Mutating a minibinder against a Bacillaceae DNA-packaging protein

The target, a DNA-packaging protein from Bacillaceae or one domain of it: MAKLDHVKTLLEKDILDTTEDVLLNLYIQRATDFVTDYCNLIEIPISLNSVIEEMAVFSYLSKGVENITSEGKGSLNESYITEYPSNIMNRLDRHRRIRVV

The starting design, an 84-residue minibinder: NSAEEKRRRIFRRALREGLRALAKYRRARESGDYEDEEDERRLTLAFLRPLLRMKKILDKGASDEDRREFKRLIRLANEVHSAQ

A model of the two together, with the target as the first chain:
């Protein structure tokens, strides 16, 4: 199944209901771009497909409440607000490719 | 009316479930009990499911208080803790 169909399934939407396809595809693309950049990937491994789908679901569910607590970031050792839940970020951390030298 | 009361009960139950899911995640992270991808996926879905229930109720015209509680839950989920 395509990521769009998986996202609709997670949202309990009829996969034949196309009324929000443009929006859902936007969230899927944003999640994909974020993962590529955050994990420093050339291509996204299959194991991250479910993470991207869950990221898109989270974006959809939080629509209309964006930036509630994300206006400032600056503390070195304090929690800061991201667009995605911390448990998703921890899953992405396990896939990060870090280039040191 | 009784439909509105039922919706408020469902919303509060989902809010409690979301908070419990976050607490479970934080305990698992602190203890190191989440060792594979399936456990992490399960914990993520346990949080997203109550969010879906709350969102459906908010879309039907929830109170400002319910919207503030939903926003607060999102904030708590998005907090990133520095490793120590």
């Amino acid at each position: 199944m395509a990521k769009l169909d998986h996202v609709k399934t997670l949202l309990e939407k009829d996969i034949l209901d196309t009324t929000e396809d443009v929006l859902l595809n936007l969230y899927i693309q944003r999640a994909t771009d974020f993962v590529t950049d955050y994990c420093n990937l050339i291509e996204i491994p299959i194991s991250l497909n479910s993470v991207i789908e869950e990221m898109a679901v989270f974006s959809y569910l939080s629509k209309g409440v964006e930036n509630i607590t994300s206006e400032g970031k600056g503390s070195l050792n304090e929690s800061y607000i991201t667009e995605y839940p911390s448990n998703i970020m921890n899953r992405l951390d396990r896939h990060r490719r870090i280039r040191v030298v | 009316n009784s439909a509105e009361e039922k919706r408020r009960r469902i919303f509060r139950r989902a809010l409690r479930e979301g908070l419990r899911a976050l607490a479970k995640y934080r305990r698992a992270r602190e203890s190191g009990d989440y060792e594979d991808e399936e456990d992490e996926r399960r914990l993520t879905l346990a949080f997203l499911r109550p969010l879906l229930r709350m969102k459906k109720i908010l879309d039907k015209g929830a109170s400002d208080e319910d919207r503030r509680e939903f926003k607060r839950l999102i904030r708590l989920a998005n907090e990133v803790h520095s490793a120590q």

The site was mostly helical. The binder's second helix lay across the target's hydrophobic Val57, Phe58 and Leu61, with salt bridges to target Glu12, Glu54, Arg91 and Arg94. Its first helix reached target Asn87 and Asn90, and its third met target Val65 and the stretch around Thr82 and Ser86. All structures and binding effects described here were computed, not measured. Each mutant was made from, and compared with, the best design up to that point, called the working design.

E40Q was far inferior to the starting design by the score. Glu40, in the binder's second helix, had rested against target Arg91 and formed a salt bridge with Arg94. Glutamine has a similar shape but no charge, and the mutant could not be placed reliably on the target.

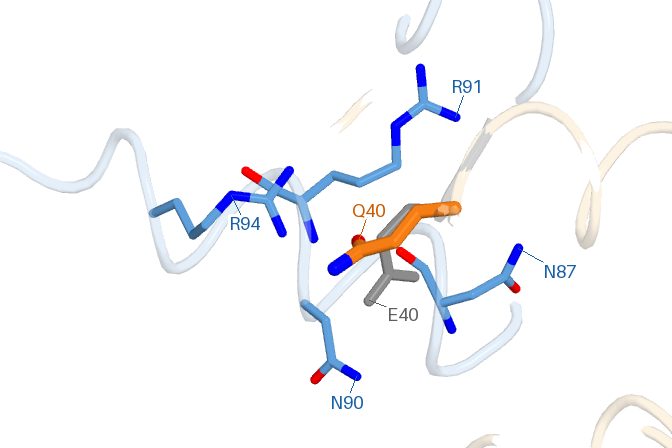
E40Q near target Asn87, Asn90, Arg91 and Arg94, with the old side chain gray, the new one orange and target residues blue. Dashes in these pictures mark polar contacts in a single prediction; only those that persist from model to model count as bonds in the text.

H81D was predicted to improve binding. Neither histidine nor aspartate held a steady target contact from this loop near the binder's C-terminus. Elsewhere, binder Arg41 came close to the like-charged target Arg91, and binder Asn78 lost contact with target Thr82. These changes do not explain the gain. The mutant became the working design.

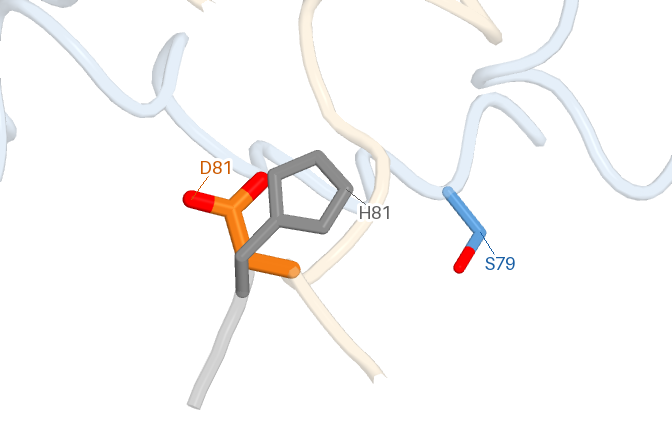
H81D with target Ser79.

With D36S/N78Q, the modelled interface deteriorated sharply. The binder's loop residue Asp36 had only grazed target Arg94, while Asn78, in the third helix, had sat against target Phe58 and Tyr84. No dependable binding arrangement emerged, and the loss of a charge could not be separated from the lengthening of an amide side chain.

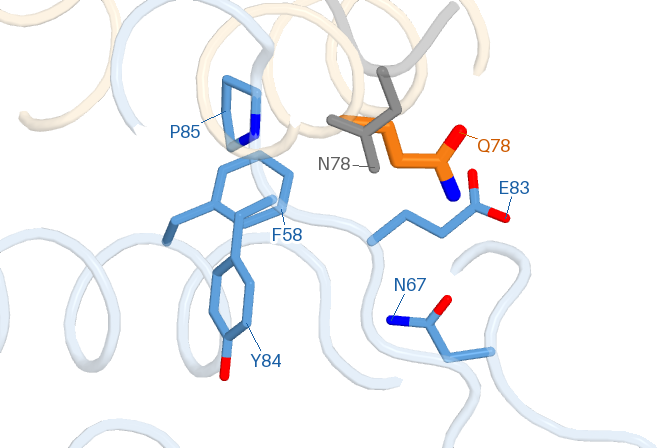
N78Q overlaid on the earlier design's pose, near target Phe58, Tyr84 and Pro85.

T44D/K71F was inferior by the score. Thr44, in the second helix, had touched target Glu54 and Ile88 and hydrogen-bonded to Arg91. Aspartate made a salt bridge with that arginine, but lost Ile88 and put a negative charge beside Glu54, which may have outweighed the gain. In the third helix, Phe71 touched target Glu66 where lysine had touched Val65. The bridge from binder Arg53 to target Glu12 also disappeared.

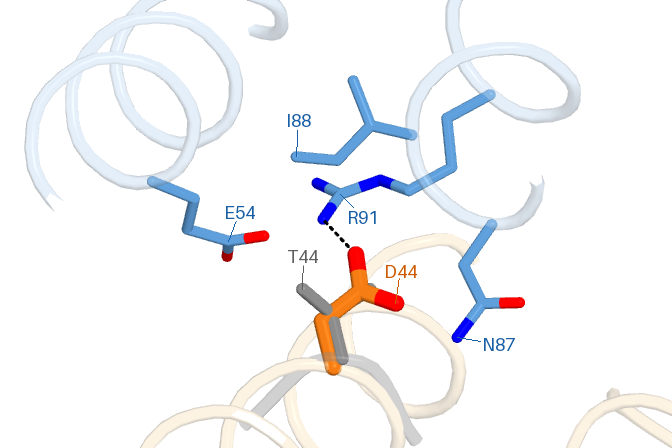
T44D among target Glu54, Asn87, Ile88 and Arg91.

F70R/N78W was predicted to impair binding severely. In the third helix, Arg70 traded phenylalanine's nonpolar contact with target Val65 for a hydrogen bond to the Leu61 backbone. The bulky Trp78 spread over target Phe58, Ser62 and Thr82 through Pro85. Meanwhile, binder Leu45 and Arg53 lost their respective contacts with target Glu54 and Glu12, so a wider footprint at one position did not make a better interface.

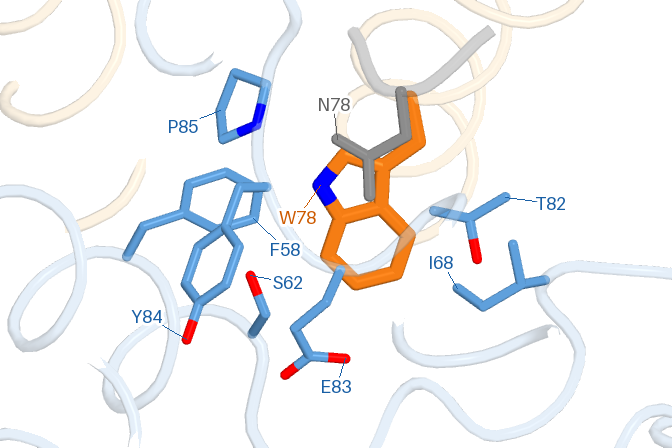
N78W with target Phe58, Ser62 and Thr82 through Pro85.

With E40Q/A77G, the modelled interface improved. Gln40 stayed against target Arg91 but gave up Arg94, which formed a salt bridge with binder Glu35 instead. Binder Tyr34 gained contacts with target Asn87 and Asn90. In the third helix, Gly77 kept alanine's backbone hydrogen bond to target Ser86 and added another, perhaps because removing the methyl group allowed a closer approach. E40Q alone had fared badly in the starting design, so its effect seemed to depend on context, though A77G was never tested alone. Both mutations joined H81D in the working design.

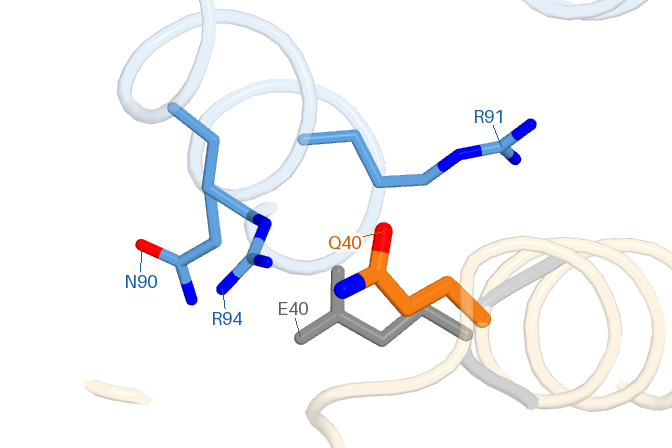
E40Q beside target Asn90, Arg91 and Arg94.

By the score, L43T/F70I was far inferior. Leu43, in the second helix, had merely brushed target Asn87, and binder Phe70 had leaned on target Val65. The mutant's placement was uncertain. Both replacements are smaller and branch near the backbone, which could have unsettled the binder's helices.

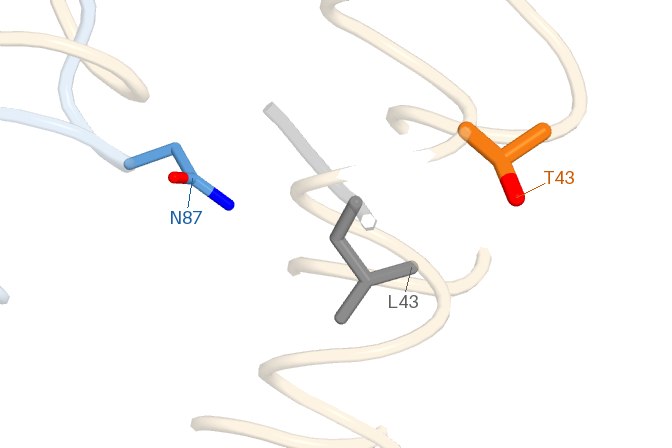
L43T overlaid on the earlier design's pose, near target Asn87.

The modelled interface deteriorated greatly with R41H/V80L. In the second helix, the shorter, mostly neutral His41 reduced arginine's salt bridge with target Glu54 to a hydrogen bond. Loop residue Leu80 gained a backbone hydrogen bond to target Ser86, which valine had hardly reached. Binder Tyr34 and Thr44 both lost their hydrogen bonds to target Asn87, suggesting a wider disturbance of this polar patch.

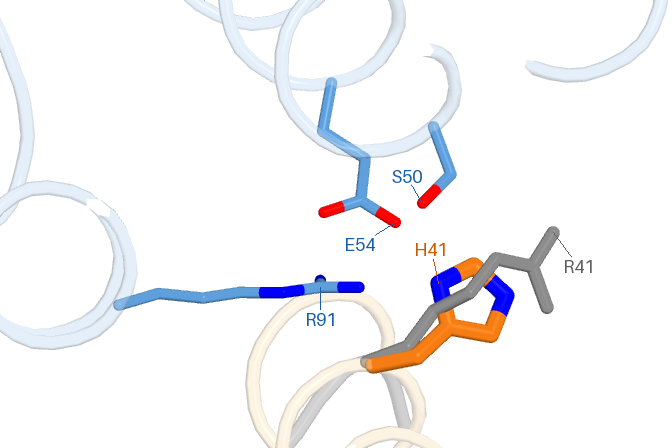
R41H with target Ser50, Glu54 and Arg91.

L45K/R53Q, both in the second helix, was predicted to impair binding. Leu45 had lain against target Glu54, but lysine scarcely reached it despite the complementary charge. Neutral Gln53 gave up arginine's salt bridge with target Glu12. Binder Arg41 also lost its bridge to Glu54, so weaker charge pairing was a plausible cause.

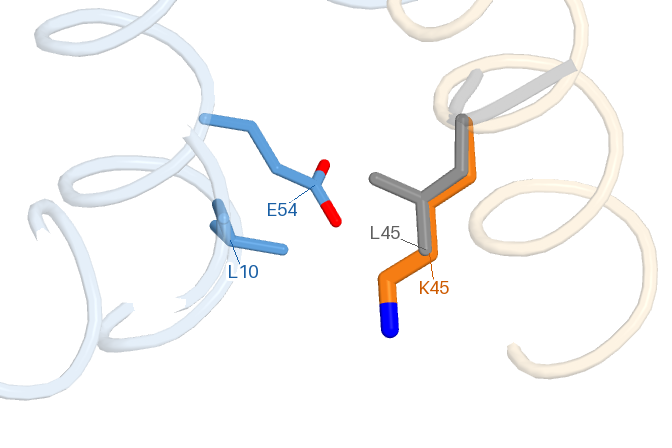
L45K near target Leu10 and Glu54.

N78Q on its own proved far inferior by the score. Binder Asn78 had hydrogen-bonded to the backbone of target Thr82 and, through its own backbone, to Ser86. One extra methylene left the complex without a trustworthy model, suggesting that the amide's reach mattered in this background.

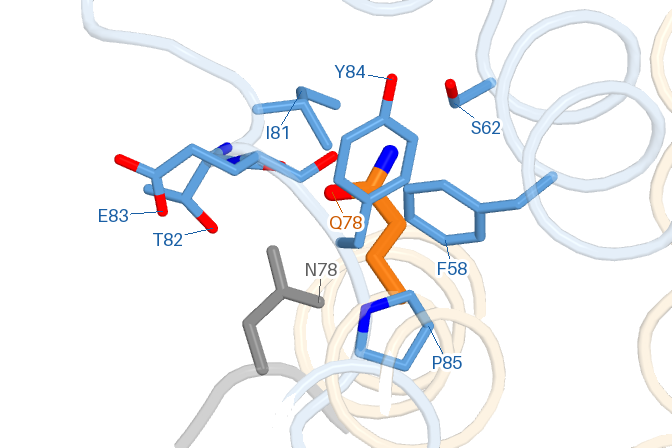
N78Q overlaid on the earlier design's pose, near target Phe58 and Ile81 through Pro85.

For T44N/K55I, the prediction was a large impairment of binding. Binder Thr44 had used its hydroxyl to bond with target Asn87 and Arg91 while fitting against Glu54 and Ile88, a mixed role that asparagine may fill poorly. Farther along the second helix, Lys55 had rested on target Leu61. The mutant gave no reliable complex, and neither mutation could be singled out.

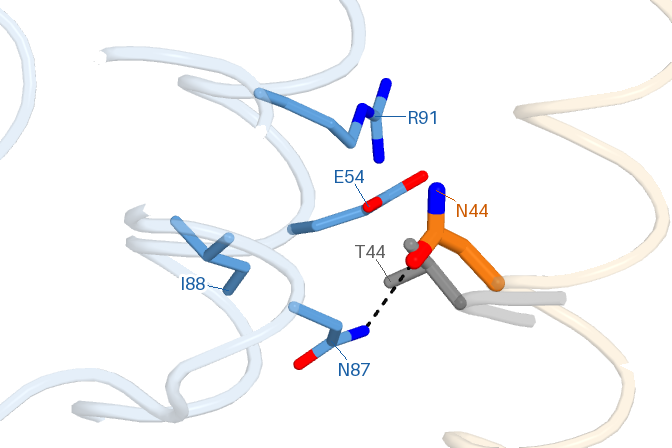
T44N among target Glu54, Asn87, Ile88 and Arg91.

E35I/N78Q was about level with the working design by the score. In the binder's loop, Ile35 kept the backbone hydrogen bond to target Arg94 but lost glutamate's salt bridge, and Tyr34 shifted from target Asn87 and Asn90 to Arg94. Gln78 touched target Phe58 and bonded to the backbones of Thr82 and Glu83. Glutamine could therefore be accommodated alongside Ile35, although the contacts do not show why. Neither mutation was kept.

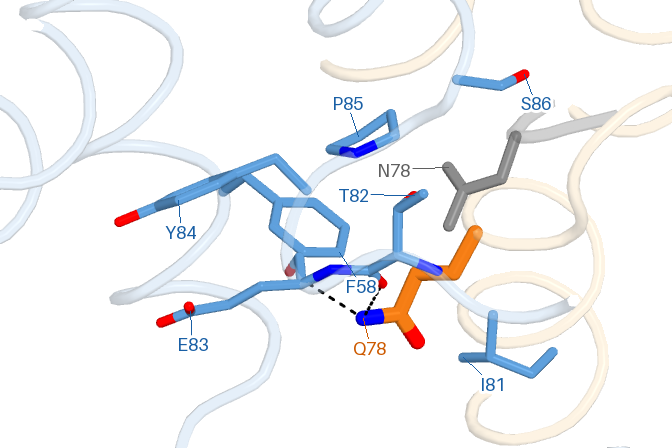
N78Q with target Phe58 and Ile81 through Ser86.

F47N/R53I made the modelled interface deteriorate drastically. In the second helix, Phe47 had covered target Pro85 and Arg53 had paired with target Glu12. The mutations removed an aromatic surface and a positive charge together, and no credible placement remained.

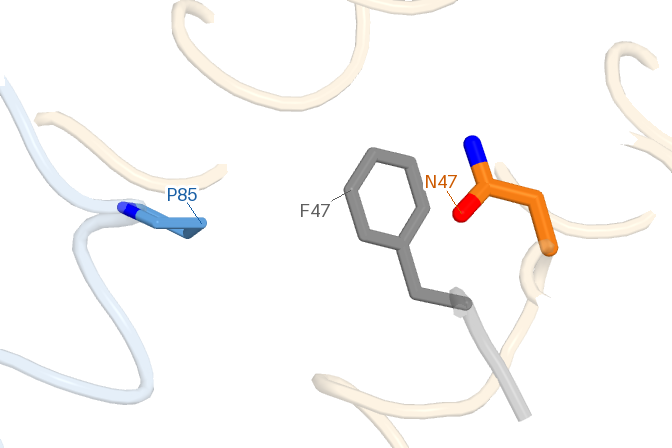
F47N beside target Pro85.

Y25S was predicted to impair binding greatly. From the first helix, Tyr25 had laid its ring against target Ser86 and Asn87 and hydrogen-bonded to Asn90. Serine keeps a hydroxyl but has neither the ring nor the reach, which probably explains why the binder could no longer be positioned with confidence.

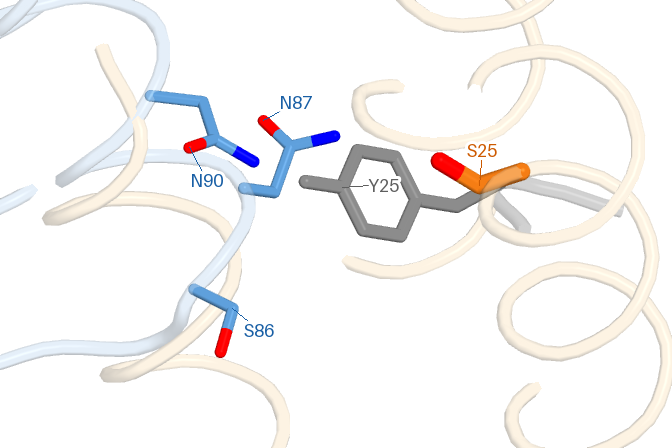
Y25S overlaid on the earlier design's pose, near target Ser86, Asn87 and Asn90.

The score placed L43N as far inferior, and its binding mode was unresolved. Binder Leu43's faint contact with target Asn87 does not account for this. Leucine favors helices more than asparagine or the threonine tried earlier, so it may have supported the binder's own fold.

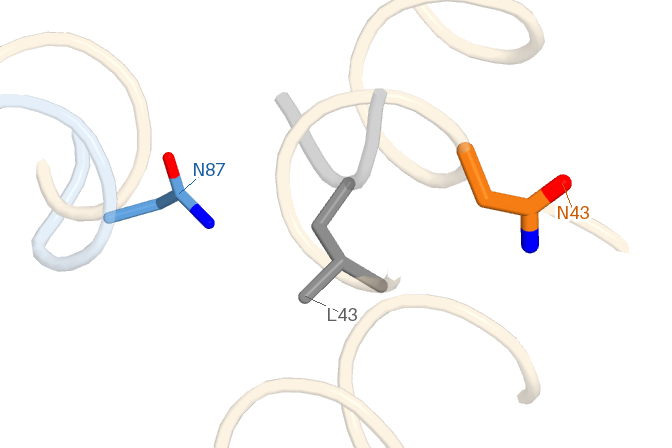
L43N overlaid on the earlier design's pose, near target Asn87.

With I74R, the modelled interface deteriorated severely. Ile74, in the third helix, had nestled against target Phe58 and Ser62. A long, charged side chain was probably hard to bury there, and the mutant yielded no convincing complex.

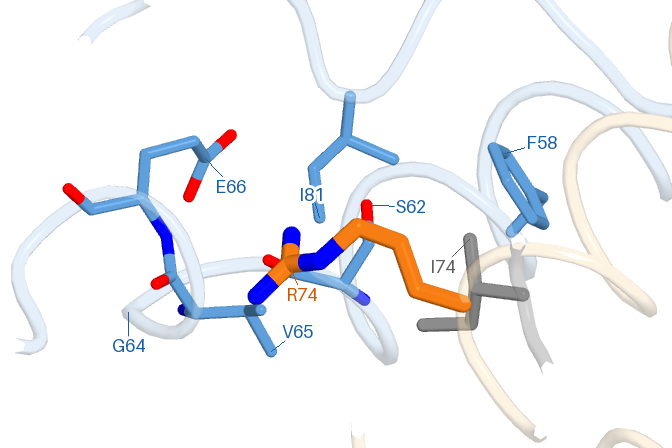
I74R overlaid on the earlier design's pose, near target Phe58, Ser62 and Val65.

L48P/R53Q was predicted to be much worse for binding. Binder Leu48 had pressed against target Glu54 and Phe58 from the middle of the second helix, where proline would be expected to disrupt the backbone. Gln53 again removed the charge that paired with target Glu12. The resulting arrangement was too uncertain to interpret.

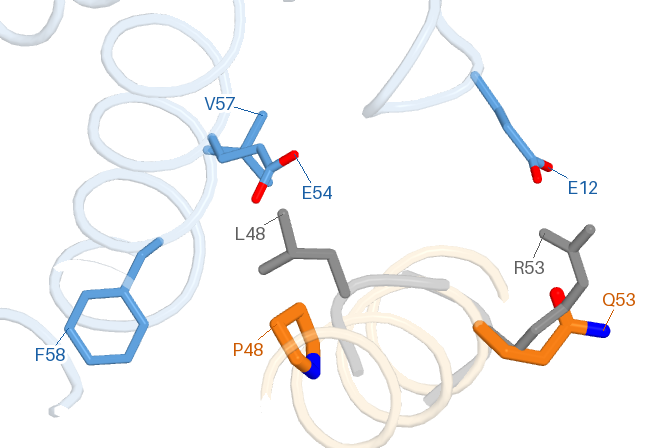
L48P/R53Q with target Glu12, Glu54, Val57 and Phe58.

The best design overall carried E40Q/A77G/H81D and was far superior to the start by the score, with a confidently predicted interface. In that model, binder Asp81 touched target Ser86 and hydrogen-bonded to Asn90, contacts it had lacked when first introduced.

The final sequence: NSAEEKRRRIFRRALREGLRALAKYRRARESGDYEDEEDQRRLTLAFLRPLLRMKKILDKGASDEDRREFKRLIRLGNEVDSAQ

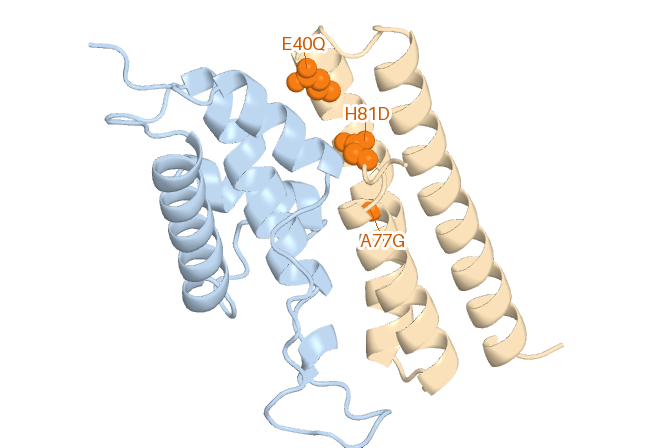
The final complex, with the target pale blue, the binder pale orange and side chains that differ from the start as orange spheres.

For this target, the predictions favored hydrophobic binder side chains over the nonpolar patch: Leu48, Leu51 and Ile74 on target Phe58, Leu52 on Leu11 and Leu61, Phe47 on Pro85 and Phe70 on Val65. Around it they favored complementary charges, with binder Arg41 facing target Glu54, and Arg53 and Lys56 facing Glu12. Much of this support came from paired mutations or from contacts left unmutated.

At the polar patch spanning target Thr82 to Arg94, the predictions favored a long aromatic side chain with a hydroxyl at binder position 25, a small hydroxyl-bearing one at 44, and a short amide at 78, although glutamine passed there in one combination. Asp81 helped, as did Gln40 and Gly77 as a pair. The changes to avoid were shrinking Tyr25, charging position 74 and making Leu43 polar, and probably also placing an acid beside target Glu54, tryptophan at 78 or proline within the second helix.